# A nanobody against a Paenibacillus DUF1257 protein

A histidine on a helix, with a second histidine in the loop just beyond, marked this site on the DUF1257 domain-containing protein from Paenibacillus. Small hydrophobic residues lined the helix, with strands and a polar loop nearby.

Target sequence: MSHWVEKKTNFVDIETLAEACKLIGLTLTENERARGWNGNSIKAEYVIKLKGKYDIAFIQKDGRWDISADWYDGSVEKAIGKDGNNLKQAYTAAAALKVARAHGHPVEMQRTDNGEIKLVLTVGARG

Starting nanobody: EVQLVESGGGVVQPGGSLRLSCVASRILDDLDILAWYRQTPGNQRDWLATIFLFDLKVYADSVKGRFTVSRDNAKNTVYLQMNSLRPEDTALYYCRDYILDYWGQGTLVTVSS

Modelled complex:
Amino acid sequence: MSHWVEKKTNFVDIETLAEACKLIGLTLTENERARGWNGNSIKAEYVIKLKGKYDIAFIQKDGRWDISADWYDGSVEKAIGKDGNNLKQAYTAAAALKVARAHGHPVEMQRTDNGEIKLVLTVGARG
Amino acid sequence: EVQLVESGGGVVQPGGSLRLSCVASRILDDLDILAWYRQTPGNQRDWLATIFLFDLKVYADSVKGRFTVSRDNAKNTVYLQMNSLRPEDTALYYCRDYILDYWGQGTLVTVSS
């Protein structure tokens, strides 16, 4: 039986989502099949291929790319966090860097010891 | 659809203060990125302030020290506190949601004696 579960996101911009995937060591691919439970698969416009049995599909709803995956064995959670939270944090970091570059803000991304992403303001000294 | 609704605009004398509100139709949290812009007729929207994830705040030089951005996630609201207002602050003020890439409808601020 299929165990596909959707998780709502605020992923609107595919370029930002692709960058977010890179930030957490994943690759967003186009127009592939995402593997699910018991040999089932779905075709999706965007997919993250994982090493285990299950892949992550992105399904567009109301202008957003929601996560659709089988969360059963924990491999998807290991890749993108509970409810996709590691990917969601990476998405906001990618969006923040894009905004910062557009306005010339000296903002950098850092990772904490527990793998969380934080932004810091880079202070330039002028003498 | 996602909606941003600005309010709090009005007519104020030079040197006065206003607090603008931007209410989102979605739940906001500390990961969200929102900004304030303003626009005068015939000009592009000018960026004023951004509140980044975890409340990192950055301001345009023209408003630094006079304007403060903040948020109250319990109310799904971002604020712009505007102090020491000047006639050149007269504009239509917009909120922008950088995560969902939406703009609000704007709220008018008029600073005149």
């Amino acid at each position: 039986m299929s165990h596909w579960v959707e998780k709502k996101t605020n992923f609107v911009d595919i370029e930002t989502l692709a960058e977010a995937c890179k930030l957490i060591g994943l690759t967003l691919t186009e127009n592939e099949r995402a593997r699910g439970w018991n040999g089932n698969s779905i075709k999706a416009e965007y997919v993250i291929k994982l090493k285990g049995k299950y892949d992550i599909a992105f399904i567009q709803k109301d202008g957003r790319w929601d996560i659709s995956a089988d969360w059963y064995d924990g491999s998807v959670e290991k890749a993108i966090g509970k409810d996709g939270n590691n990917l969601k944090q990476a998405y906001t970091a990618a969006a923040a860097l894009k905004v910062a570059r557009a306005h010339g803000h000296p903002v950098e991304m850092q990772r904490t010891d527990n793998g969380e992403i934080k932004l810091v303001l880079t202070v330039g000294a002028r003498g | 659809e996602v909606q941003l609704v600005e309010s709090g605009g009005g007519v104020v004398q030079p040197g006065g203060s206003l607090r603008l509100s931007c209410v989102a139709s979605r739940i906001l949290d500390d990961l969200d990125i929102l900004a304030w812009y303003r626009q005068t007729p015939g000009n592009q929207r000018d960026w004023l302030a951004t509140i980044f994830l975890f409340d990192l705040k950055v301001y345009a030089d023209s408003v630094k020290g006079r304007f403060t951005v903040s948020r109250d996630n319990a109310k799904n609201t971002v604020y712009l506190q505007m102090n020491s207002l000047r006639p050149e602050d007269t504009a239509l003020y917009y909120c922008r949601d950088y995560i969902l890439d939406y703009w609000g409808q704007g709220t008018l601020v008029t600073v005149s004696s």

All structures were computed, and the binding changes came from a model's assessment of each predicted interface, not from experiments. Numbering runs sequentially along each chain, without an antibody scheme. Each mutant was compared with the parent sequence, the best design up to that point.

Initially, the nanobody's I33 and F52 lay against the helix, Y37 and Y98 hydrogen-bonded to target H103, and W47 touched both H103 and H105.

## The helix and its flanking strands

The mutant I33W, Y98L, I99L, L100S was predicted to impair binding severely, and the model could not place it reliably. I33 had fitted against target T92, A95 and A96, where tryptophan may have been too bulky. Leucine at 98 also lacked the hydroxyl that had bonded to target H103.

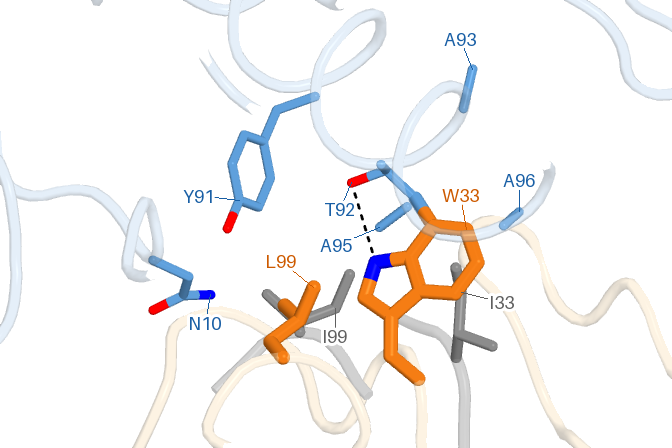
I33W and I99L near target N10, T92, A95 and A96, with old side chains gray, new ones orange and target residues blue. Only one of the repeated predictions is pictured each time, with dashes for its possible hydrogen bonds; the text counts only contacts that most of the models share.

With L31N, F54A, L56F and L100G, computed binding fell steeply and no dependable complex emerged. The nanobody's L31 had touched target Q89, L56 had met V107, and L100 had rested on N10 and R64. Trimming or reshaping so much hydrophobic surface may have undone the fit.

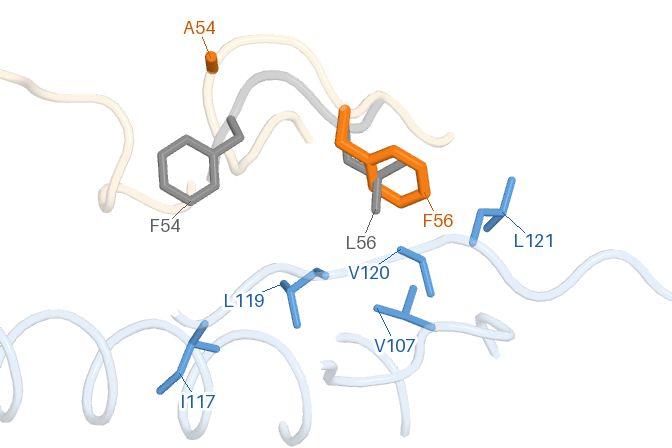
L56F and F54A laid onto the parent's pose, near target V107, I117 and L119.

F52Y with F54N was predicted to improve binding, and became the parent sequence. Y52 kept the ring's contacts with target A96, V99 and L119 while adding a hydrogen bond to H105, a plausible source of the gain. F54 had only grazed target I117, and N54 remained peripheral.

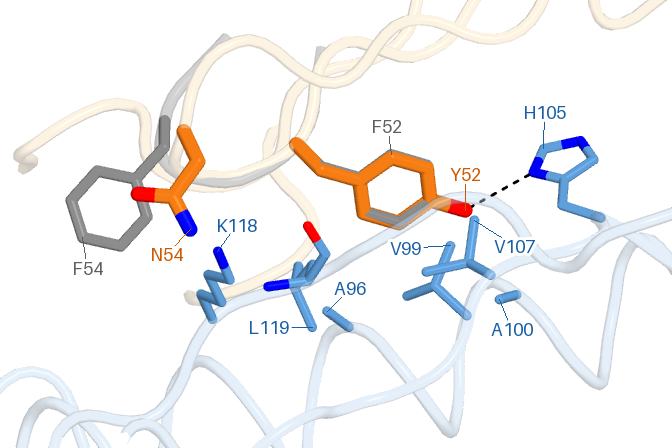
F52Y and F54N with target A96, V99, H105, K118 and L119.

Computed binding went down for L31I, I33V and L53T. I31 gained contacts with target Q89 and T92, and T53 still touched T92. The shorter V33, however, kept only A96, losing T92 and A95, which suggested that this position needed more reach.

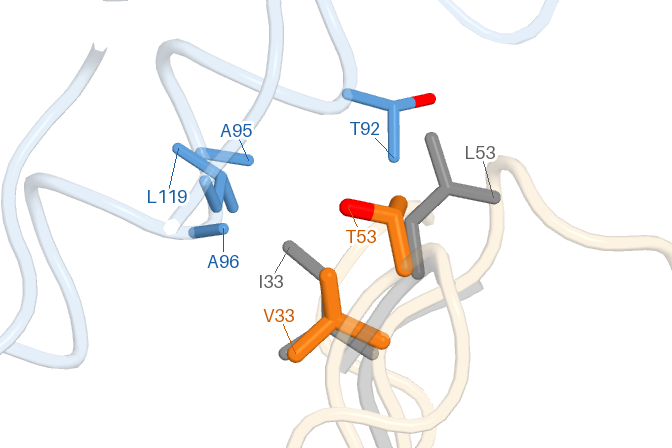
I33V and L53T beside target T92, A95, A96 and L119.

## The polar loop and the helix face

L28E with L100Y left computed binding essentially unchanged, so the parent stayed. E28 formed a salt bridge with target K8, while Y100 kept leucine's contacts, added V12 and hydrogen-bonded to R64. The nanobody's R26 also came close to R64, and repulsion between the arginines may have offset these additions.

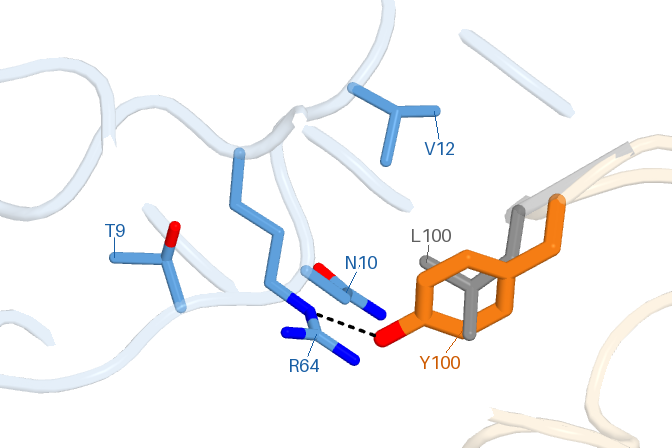
L100Y among target T9, N10, V12 and R64.

Combining D32E, V58L, Y98I and I99Y sent computed binding sharply down, leaving the pose uncertain. The nanobody's V58, Y98 and I99 had touched target H105, V99 and T92, respectively. Exchanging an aromatic and a branched side chain in CDR3 may have spoiled its shape, though no mutation was tested alone.

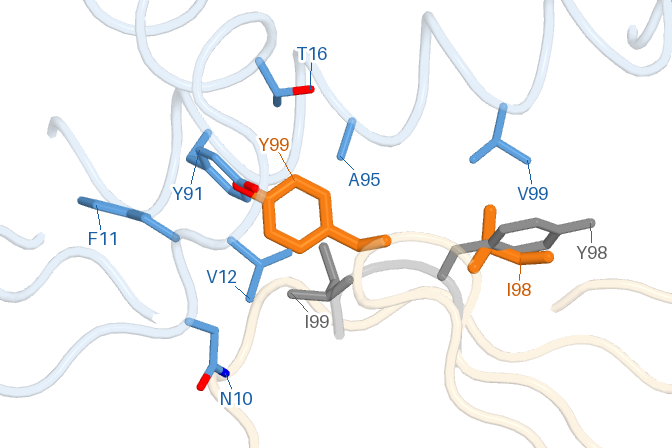
I99Y and Y98I laid onto the parent's pose, near target N10, Y91, A95 and V99.

The mutant I27Q, D32Q, I33E, N54I was predicted to impair binding. The pose shifted: Q32 now met target Y91, T92 and A95, while E33 left its old contacts for V99. In CDR2, Y52 lost target L119, and L56 lost V107 and L119. A carboxylate was probably ill suited to the nonpolar helix face.

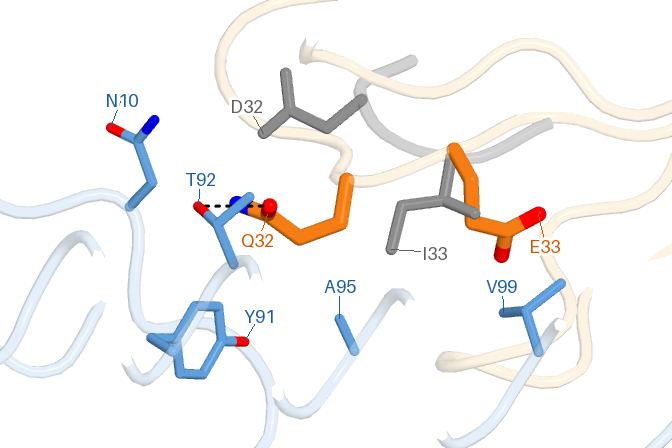
D32Q and I33E near target Y91, T92, A95 and V99, with the old binder laid onto the new pose.

Computed binding rose greatly with L31I, I33L and L34M, making this the parent sequence. L33 covered target A95, A96 and V99, giving up isoleucine's contact with T92 for a more hydrophobic partner. Neither I31 nor M34 touched the target consistently, but the unchanged I27 gained contacts with target K8 and R64 and a backbone hydrogen bond to N10. The mutations may together have resettled CDR1.

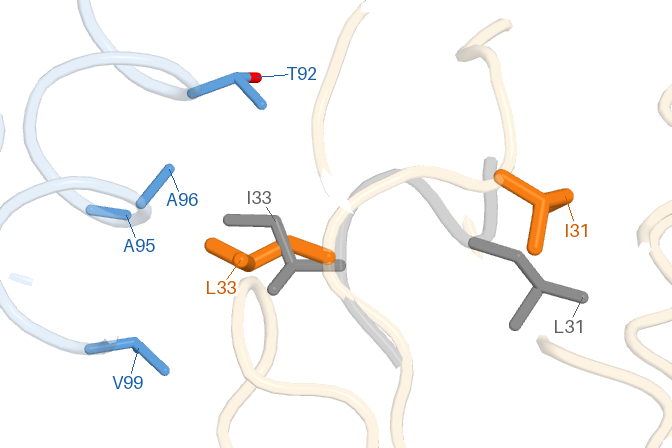
I33L and L31I beside target T92, A95, A96 and V99.

## CDR2 and the strand edge

N54Q with L100R lowered computed binding. Q54 kept asparagine's hydrogen bond to the backbone of target L119 but lost K118. R100 hydrogen-bonded to target N10 but no longer touched R64, perhaps repelled by its like charge. Although Y52 gained a bond to the backbone of target A100, I27 lost its recently acquired contacts.

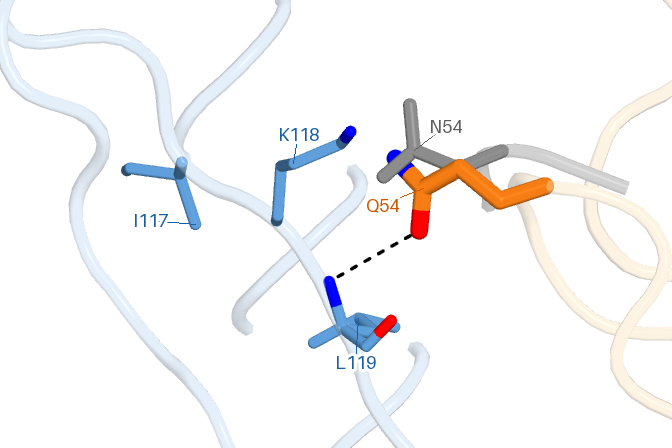
N54Q beside target I117, K118 and L119.

A large drop in computed binding followed D29E, T50V, Y52M and L53N, with no trustworthy pose. Methionine could not reproduce Y52's ring or its hydrogen bond to target H105. Asparagine also put a polar group where L53 had met target T92, A93 and L119. Either could have contributed.

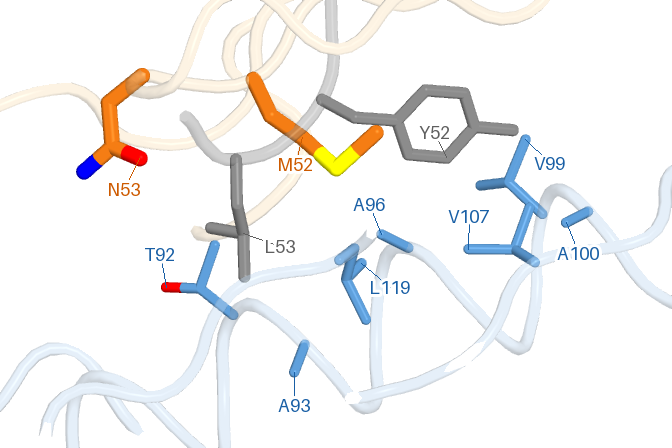
Y52M and L53N near target T92, A96, V99 and L119.

D29N, Y52K and Y98L together were predicted to impair binding heavily, and the complex could not be modelled with confidence. Both mutated tyrosines had touched target V99 and bonded to a histidine, Y52 to H105 and Y98 to H103. Lysine presumably also brought an unwelcome charge to a hydrophobic patch.

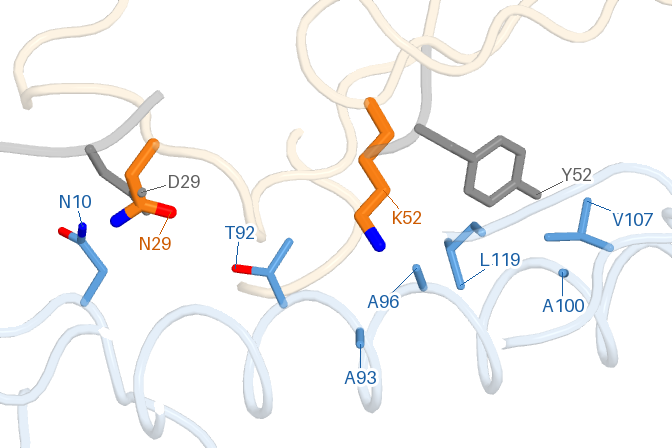
Y52K and D29N laid onto the parent's pose, near target N10, A96, A100 and L119.

For L33V, L53W, N54E and V58N, computed binding plunged and the nanobody found no reliable position. Valine again shortened residue 33, while tryptophan may have crowded L53's place beside target T92, A93 and L119. The parent's N54 bond to the target backbone and V58 contact with H105 were also at stake.

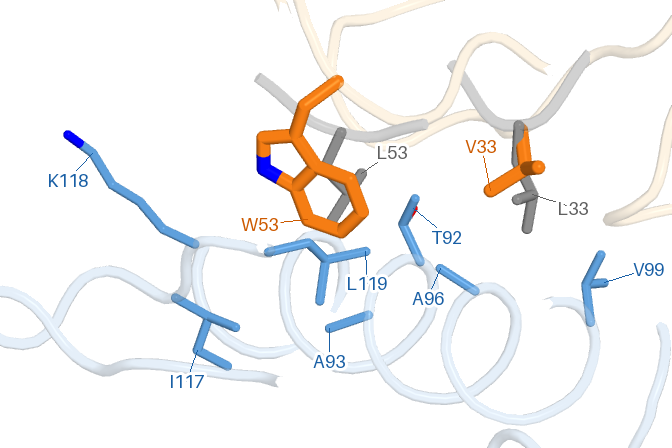
L53W and L33V laid onto the parent's pose, near target T92, A96, V99 and L119.

The mutant D29S, L53T, N54K, V58I was predicted to improve binding and was carried forward. The contacts did not readily explain why. S29 lost aspartate's hydrogen bond to target N10, T53 kept only L119, and K54 had no lasting partner. I58 stayed on target H105, possibly fitting it more closely, while Y52 exchanged L119 for V107.

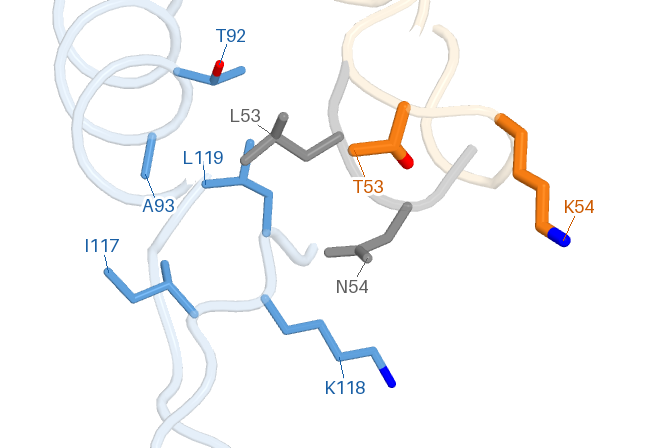
L53T and N54K near target T92, A93, K118 and L119.

## The hydrophobic patches and their borders

Computed binding declined with I31L, T53S and L100R. Residue 31 remained out of steady contact, and S53, lacking threonine's methyl group, only brushed target L119. R100 kept target N10 but again lost R64. The nanobody's S25, R26 and I27 also lost contacts with R64, N10 and K8, respectively, suggesting that arginine at 100 disturbed the neighboring CDR1.

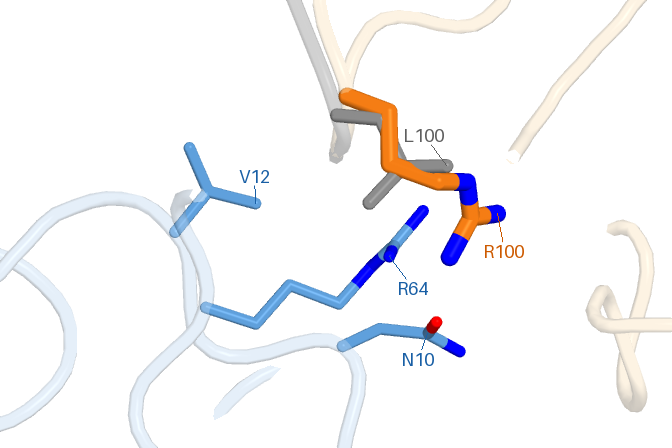
L100R with target N10, V12 and R64.

L33R, L56I and I58F were together predicted to impair binding drastically, and gave no credible pose. Arginine placed a long, charged side chain where L33 had covered target A95, A96 and V99. The other mutations reshaped L56, which had lain across target V107 and L119 to L121, and enlarged I58 beside H105, so the cause remained ambiguous.

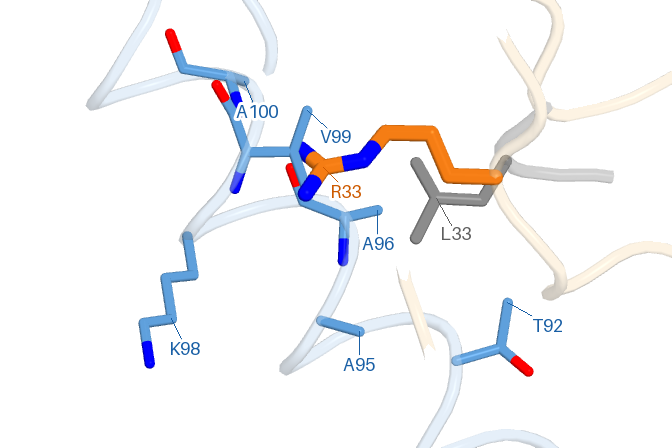
L33R laid onto the parent's pose, near target A95, A96, K98 and V99.

With R26K, S29G, L56Y and L100M, computed binding went far down. Y56 bonded to the backbone of target P106 but lost V120, and M100 traded target R64 for V12. K26 and G29 no longer touched target N10. L28 took over I27's contacts with K8 and N10, while S25 lost its bond to R64, pointing to a less favorable CDR1 arrangement.

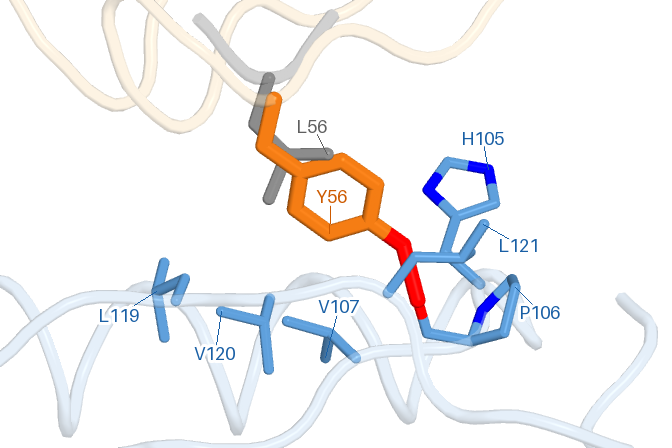
L56Y among target P106, V107, L119, V120 and L121.

## What the target asked of a binder

The best design carried D29S, L31I, I33L, L34M, F52Y, L53T, F54K and V58I. Its interface was modelled with confidence, and its predicted binding was far above that of the start.

Final nanobody: EVQLVESGGGVVQPGGSLRLSCVASRILSDIDLMAWYRQTPGNQRDWLATIYTKDLKIYADSVKGRFTVSRDNAKNTVYLQMNSLRPEDTALYYCRDYILDYWGQGTLVTVSS

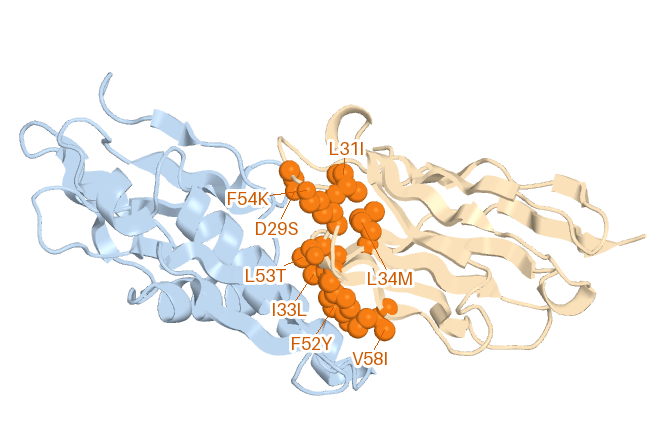
The final complex, with the target pale blue, the nanobody pale orange and side chains that differ from the start as orange spheres.

The predictions favored leucine at nanobody position 33, against target A95, A96 and V99, and tyrosine at 52, whose ring covered the helix while its hydroxyl reached H105. Medium-sized aliphatic residues suited the surroundings: L56 on target V107 and L119 to L121, I58 on H105, and I99 on N10, Y91 and T92. Y98 stayed on target V99, and the unmutated framework residues Y37 and W47 held the histidines.

At the polar edge, the predictions favored keeping nanobody residues 25 to 27 against target K8, N10 and R64, with leucine beside them at 100, or possibly tyrosine. Threonine sufficed at 53, and position 54 needed no steady contact.

Predicted binding fell in mutants with valine, tryptophan or a charge at 33, an aromatic ring at 56, arginine at 100, or the loss of tyrosine at 52 or 98. Because mutations always came in groups, these preferences remained inferences. Overall, the predictions favored a close hydrophobic fit and a settled CDR1, while an extra hydrogen bond or salt bridge did not guarantee a gain.